# Substitutions in a minibinder against a DUF2480 family protein

The target was a DUF2480 family protein from a Bacteroidota bacterium: MEEEKIINRVAQSGIVSIDLEDLVPYRDSKSVDIAEQLFQGLILKEADFRAWIKESDWLAYKDCDVAIHCSVDAVVPTWAYMLVASALQDYTSSVYFCSPAQLNAMVVERELSVIRPEDYLDKRVVIKGCGNRAISNHAYILLTSKLVPVVKSLMFGEPCSTVPVYKQRK

The starting minibinder was: MSEEEELRKLIEALRKAKDLSPEEAVEVMRSSGFGYLVRGLEYGQVKKLASEENLKKLEKRLEEYEKEDQ

Predicted starting complex, target first:
């Protein structure tokens, strides 16, 4: 009798547990709103914008998820958004063109993109429920969409208390 | 040049550009000293910049300056 055999018993049963808190690490959320840099609240003036880029404290965004957007209906040239993204490059790679409300969905899409569905072929998968941190419903939906085509079954919850979601029909 | 005078000149240029083709609108903006506002814009963005909706917003801002003289 050995602990290694007990641990391997779970792996050998073909049950794989996925914890979304591990797949989507917590980072602070921040945003950059171009509207604050517009002449008359509507017009982007290149010289003023470039000066603002140069003088801003981009270190404040270090290791954050960052939404870049314009909260007013103004014409913002694409290069302006590119300048913001370039300024952030040394501090965070988690940068998106979206509203602050959309930021979590963008982050979830990126973090779950590394999931290889073929690694779960014919596995019985349990997606772990509530943890120490709220995980958006979008993360659960996206993971379900990736896994259902390849898994034998998909369950939600803890090993001793699961809710069936999908079972492959033969 | 004051912000009010700059805004007035911008509105004048955009009014001239409003009903023109995108290519003609860009040329009007360049010749009026506002070429920097259309550099790198797609034709749809040029038309939006010179749209009646956008012009009305800018004119409202200009009216705010003029109310202070009443």
């Amino acid at each position: 009798m050995e602990e290694e055999k007990i641990i391997n018993r779970v792996a050998q049963s073909g049950i794989v547990s996925i914890d979304l808190e591990d797949l989507v690490p917590y980072r602070d959320s921040k945003s950059v709103d171009i509207a604050e840099q517009l002449f008359q609240g509507l017009i982007l003036k290149e010289a003023d914008f470039r000066a603002w880029i140069k003088e801003s404290d981009w270190l404040a965004y270090k290791d954050c998820d960052v939404a870049i957007h314009c909260s007013v209906d103004a014409v913002v040239p694409t290069w302006a958004y590119m300048l913001v993204a370039s300024a952030l490059q040394d501090y965070t790679s988690s940068v998106y063109f979206c509203s602050p409300a959309q930021l979590n969905a963008m982050v979830v899409e990126r973090e779950l993109s590394v999931i290889r569905p073929e690694d779960y072929l014919d596995k019985r998968v349990v997606i772990k429920g509530c943890g120490n941190r709220a995980i958006s419903n979008h993360a659960y939906i996206l993971l379900t969409s990736k896994l259902v085509p390849v898994v034998k079954s998909l369950m939600f919850g803890e090993p001793c208390s699961t809710v069936p979601v999908y079972k492959q029909r033969k | 040049m004051s912000e009010e005078e700059e805004l007035r000149k911008l509105i004048e240029a955009l009014r001239k550009a409003k009903d023109l083709s995108p290519e003609e609108a860009v040329e009007v903006m360049r010749s009026s000293g506002f070429g920097y506002l259309v550099r790198g814009l797609e034709y749809g963005q040029v038309k939006k910049l010179a749209s009646e909706e956008n012009l009305k917003k800018l004119e409202k801002r200009l009216e705010e300056y003029e109310k202070e003289d009443q």

Every structure and every effect on binding described here was predicted by computation, and none was measured.

1. Y36R, in helix 3 of the binder, improved the modelled interface. The tyrosine had rested against target K45, whereas the arginine formed a salt bridge with the neighboring E46. That glutamate already paired with binder R39, and a second positive charge beside it probably offered more than a ring lying against a lysine. The variant replaced the starting design as the template, the best design so far and the basis for further substitutions.

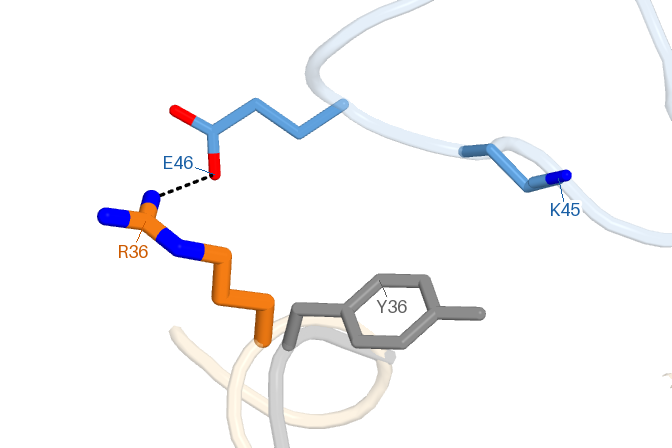
Y36R beside target K45 and E46, with the old side chain in gray, the new one in orange and target residues in blue. Each close-up shows one of several predicted models, with close polar atoms joined by dashes; the description keeps to bonds found in a majority of the models.

2. L10E, in helix 1, was strongly disfavored by the calculation. The leucine had made a hydrophobic contact with target I43. The glutamate gave this up, lay against target F39 and formed a salt bridge with K45. A carboxylate is costly to shield from water beside an aromatic ring, and the new ion pair evidently did not repay that cost and the lost nonpolar contact. L10 was kept.

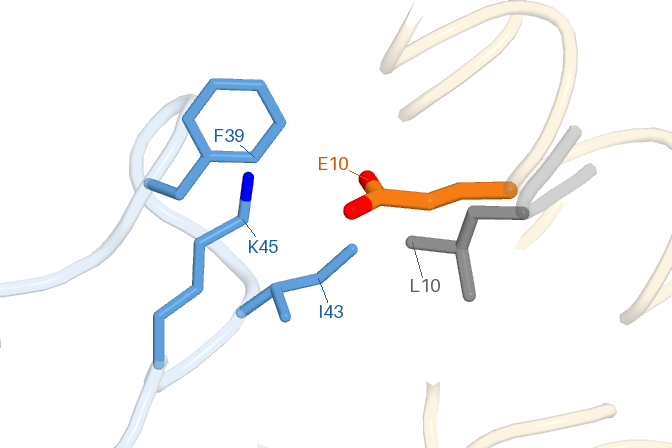
L10E with target F39, I43 and K45.

3. N54F, in helix 5, gave a better predicted binder. The small, polar asparagine had only grazed target L42 and I43, while the phenylalanine settled against both. Binder K57 also gained a hydrogen bond to the backbone of target D73. A large ring probably helped by covering hydrophobic surface that the asparagine had left underused. F54 joined R36 in the template.

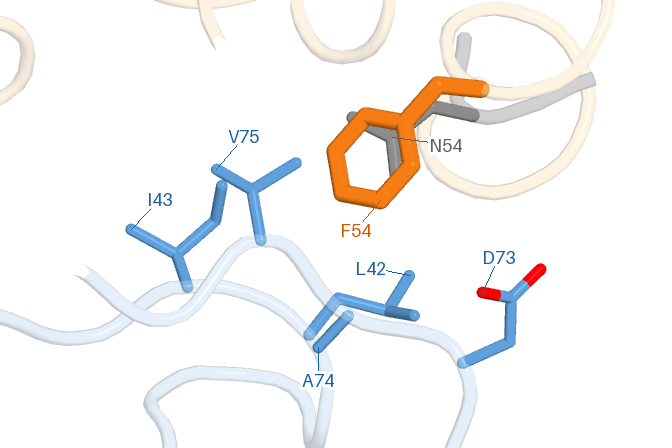
N54F among target L42, I43, D73, A74 and V75.

4. With Q45M, in helix 4, the modelled interface deteriorated. In the template, the glutamine lay against target V75 and hydrogen-bonded to the backbone of V76. Methionine has no equivalent of that amide and made only glancing contact with the two valines. Binder F54 gained a contact with V75, but R39 lost its backbone hydrogen bond to target W79, and L58 lost touch with target I43. Even among nonpolar side chains, the target's backbone seems to call for a polar partner here. Q45 stayed.

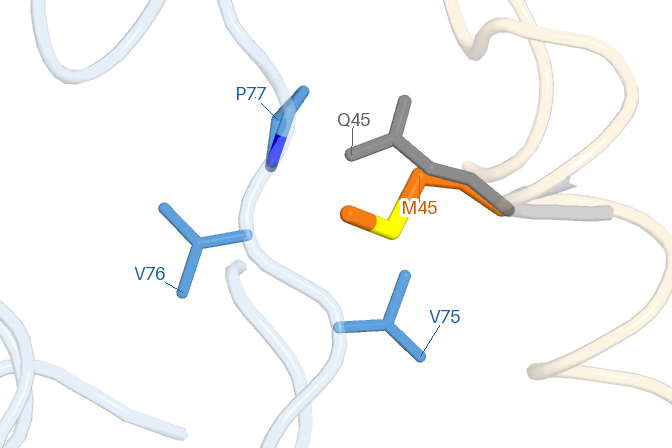
Q45M next to target V75, V76 and P77.

5. K67R, near the end of helix 5, left predicted binding essentially unchanged. Neither side chain made a lasting contact with the target, and the positive charge was preserved, so there was little for the interface to register. The template kept K67.

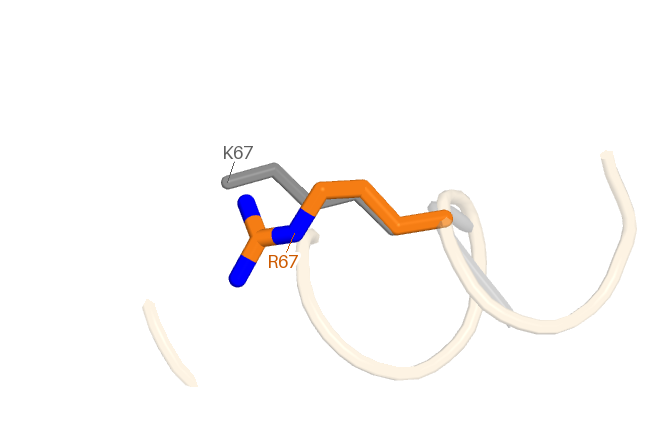
K67R, with no target residue near enough to be shown.

6. R30K, in helix 2, was neutral in the calculation. This too exchanged one basic residue for another at a position where neither engaged the target. The substitution was not carried forward.

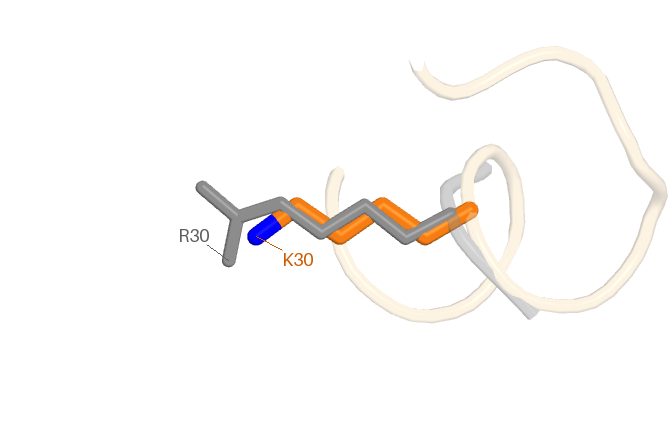
R30K, with no target residue within drawing range.

7. R61L, in helix 5, was predicted to destabilize the complex severely. The arginine had donated a hydrogen bond to the backbone of target Q40, and the leucine could only lean against that residue. Helix 1 suffered as well: binder E6 lost its contact with target F39 and its salt bridge with K45, and L7 came away from Q40. The long polar side chain may therefore help hold this target loop where helix 1 can meet it. R61 was retained.

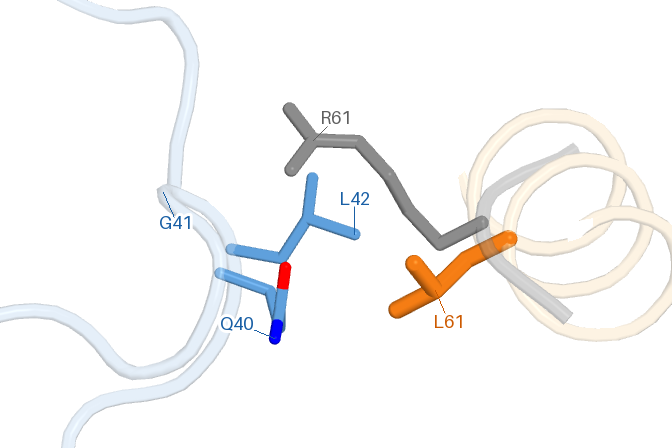
R61L facing target Q40, G41 and L42.

8. L10I and R15E in helix 1, together with M29I in helix 2, were favored by the calculation. Position 10 stayed hydrophobic but changed partners, from target I43 to F39. Binder L7 also reached F39, and E3 gained a hydrogen bond to target Q40. Positions 15 and 29 were out of contact with the target before and after. A closer fit of helix 1 around F39 is a plausible explanation, although no substitution was tested alone and the two more remote ones may have contributed. All three entered the template.

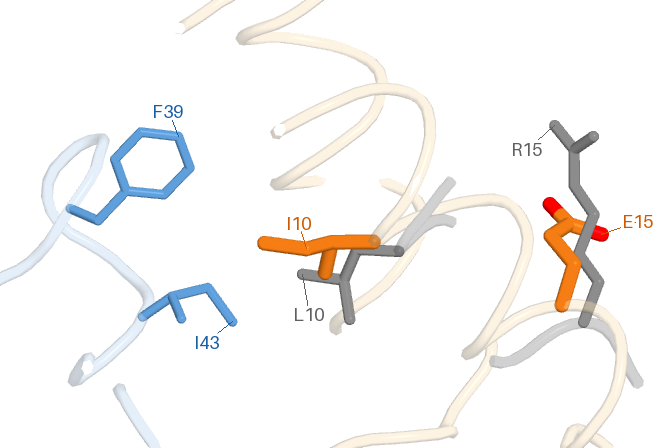
L10I and R15E, shown with target F39 and I43.

9. The combination of E6I in helix 1, K48R in helix 4 and L58F in helix 5 produced a much poorer predicted binder, which sat on the target in a different orientation. E6 had touched target F39 and paired with K45, but the isoleucine ended up against V75. K48 had paired with target D73 and touched V75, and L58 had covered L42 and I43, yet neither replacement held a contact. Removing a charge while enlarging two interface side chains may have made the original arrangement untenable, though the damage could not be assigned to any one change. The template was left as it was.

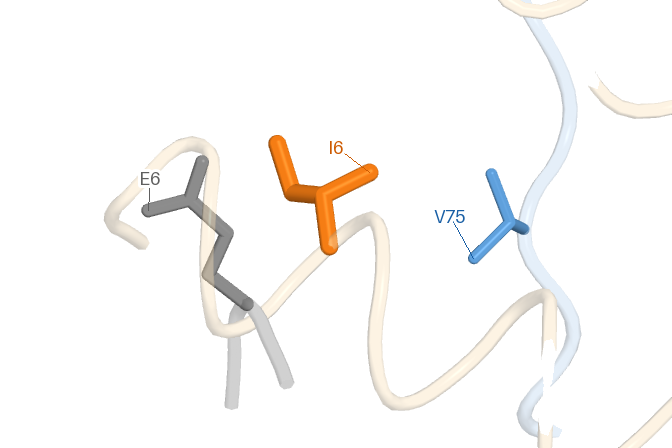
E6I near target V75, with the old binder superimposed on the new pose.

10. R36A, L41E, F54A and R61A, made together, were predicted to bind far worse, and the calculation found no reliable placement for the binder. In the template, R36 paired with target E46, the loop residue L41 lay against V75 and P77, F54 covered L42 and I43, and R61 hydrogen-bonded to Q40. The alanines removed the groups that made those interactions, and the glutamate put a charge where a hydrophobic contact had been. With so much altered at once, the result said little about the individual positions. All four substitutions were discarded.

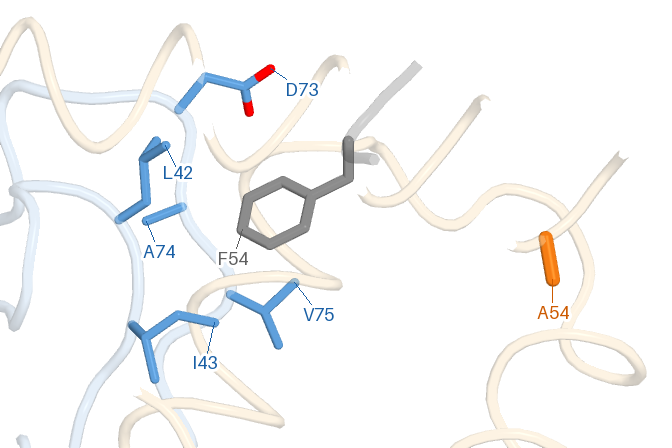
F54A with target L42, I43, D73, A74 and V75, the variant superimposed on the earlier design's pose.

11. I10F, in helix 1, made the modelled interface deteriorate sharply. The ring contacted target I43 in place of F39, and the gains of binder E3 and L7 from step 8 disappeared. Binder F54 traded I43 for V75, while L37 picked up I43. Since leucine had also touched I43 from position 10, the trouble was probably the bulk of the ring, which may have crowded its neighbors and displaced helix 1. I10 was kept.

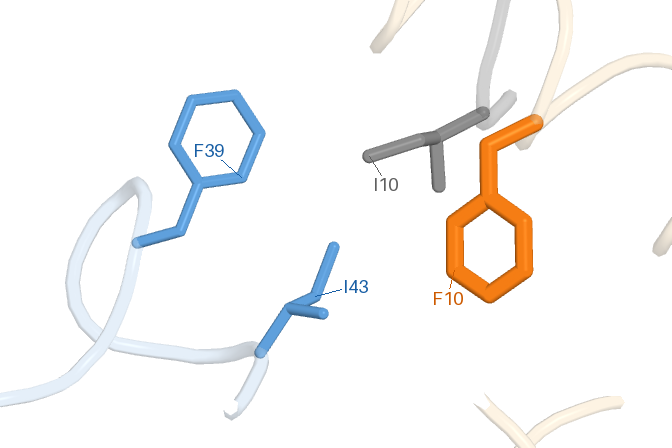
I10F with target F39 and I43.

12. S21T, in a binder loop, had no appreciable effect on the modelled interface. Both residues are small and carry a hydroxyl, and neither maintained contact with the target. S21 remained in the template.

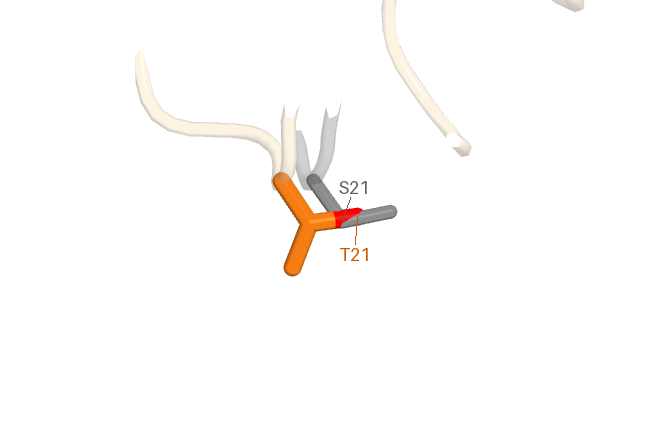
S21T, with no target residue close enough to appear.

13. E4I in helix 1, R36D in helix 3, and E53D and Y65S in helix 5 were together predicted to stabilize the complex. E53 had sat near the like-charged target D73, and the shorter aspartate withdrew from it. Binder L37 gained a contact with target I43, and R61 one with L42. On the other hand, D36 gave up the salt bridge with target E46, and S65 only brushed Q40, which the tyrosine had both touched and hydrogen-bonded. Position 4 stayed clear of the target. Less repulsion and added nonpolar contact may have outweighed the losses, but the contributions were not separated. The salt bridge from step 1 was evidently dispensable in this setting, and the four substitutions were carried forward.

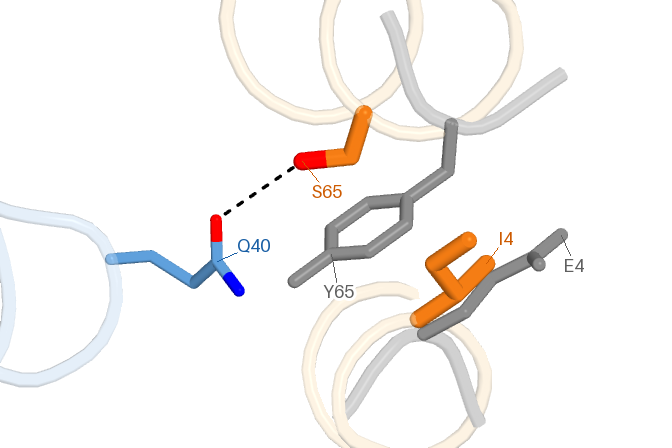
Y65S and E4I, shown with target Q40.

14. The calculation heavily disfavored the combination of L41N in the loop, K48E in helix 4 and L58I in helix 5. The asparagine only skimmed target V75, P77 and W79, where the leucine had sat firmly against V75 and P77. E48 still touched V75 but faced target D73 with a like charge in place of a salt bridge. I58 kept target I43 and lost L42. Each change weakened an existing interaction, so all may have contributed, and none was adopted.

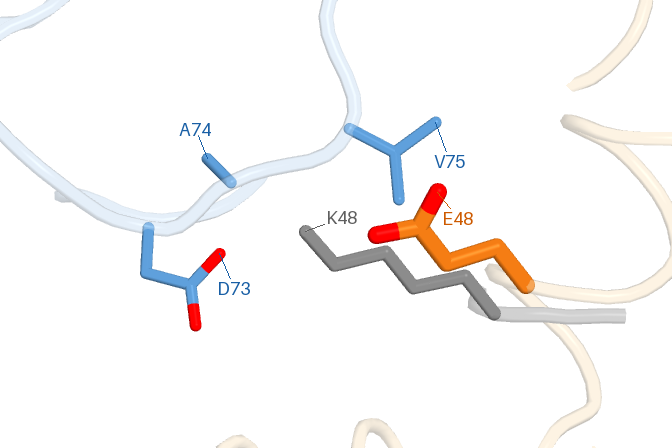
K48E beside target D73, A74 and V75.

15. F54Y, in helix 5, was predicted to bind about as well as the template. The added hydroxyl hydrogen-bonded to the backbone at target L42 and V75, and the ring contacted L42, A74 and V75 but no longer I43. Meanwhile, binder K57 lost its hydrogen bond to the backbone of target D73, and R61 lost its contact with L42. Gains and losses apparently cancelled, a reminder that new hydrogen bonds need not bring a net benefit. F54 stayed.

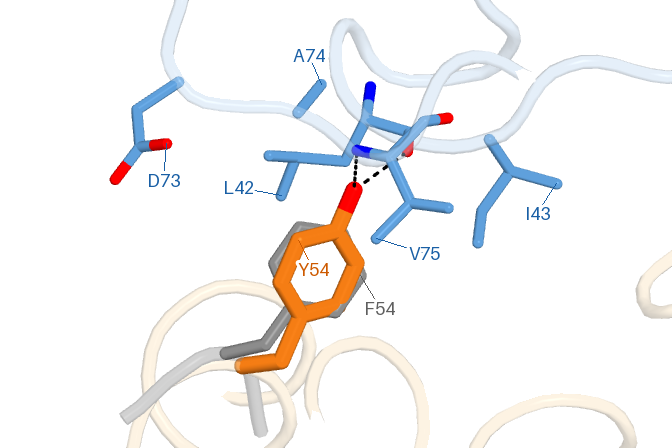
F54Y among target L42, I43, D73, A74 and V75.

16. E6T and L7T in helix 1, combined with R39K in the loop, gave a poorer predicted binder. T6 still touched target F39 but lost the salt bridge with K45. T7 gained a hydrogen bond to target Q40 while losing F39. K39 preserved both the salt bridge with target E46 and the backbone hydrogen bond to W79. Elsewhere, binder E3 lost its hydrogen bond to Q40, K57 lost its bond to the D73 backbone, and R61 shifted its bond to the Q40 backbone. The shorter side chains on helix 1 seem the likelier cause, though they were not tested separately. The template was unchanged.

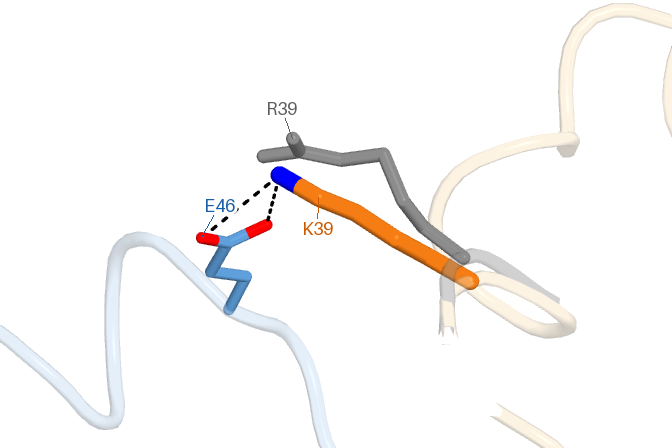
R39K next to target E46.

The best design was the template from step 13, which carried E4I, L10I, R15E, M29I, Y36D, E53D, N54F and Y65S relative to the start. It was predicted to bind far better than the starting minibinder, and its interface was modelled with confidence.

Its sequence was: MSEIEELRKIIEALEKAKDLSPEEAVEVIRSSGFGDLVRGLEYGQVKKLASEDFLKKLEKRLEESEKEDQ

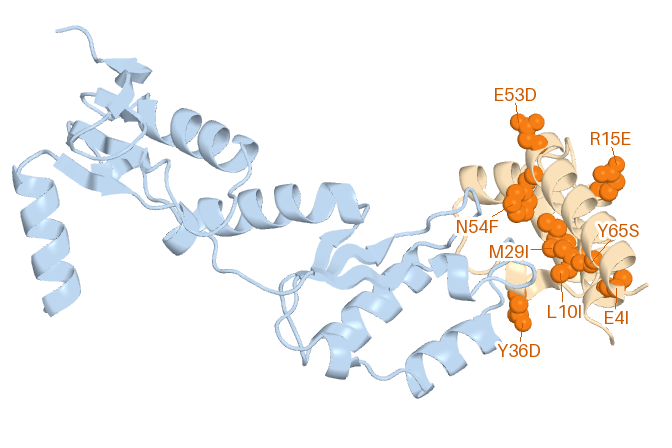
The final complex, with the target in pale blue, the binder in pale orange and the side chains that differ from the start as orange spheres.

Overall, the predictions favored a binder that covered the hydrophobic residues of two target loops. Binder L7 and I10 met target F39, while L37, F54 and L58 shared the L42–I43 surface, and L41 and L49 lay on the V75–P77 stretch. Position 54 did well with an aromatic ring, either F or Y. Position 10 suited a medium-sized aliphatic residue, and both an acid and a ring were strongly disfavored there.

Around these contacts, the favored design supplied matching polar partners: binder E6 for target K45, R39 for E46 and W79, K48 and K57 for D73, and E3 and R61 for Q40, with Q45 reaching the V76 backbone. The predictions argued most directly against replacing Q45 or R61 with nonpolar residues. Combined substitutions also suggested keeping L41 hydrophobic, preserving E6 and L7, and keeping negative charge away from target D73. Conservative changes away from the interface offered no predicted gain.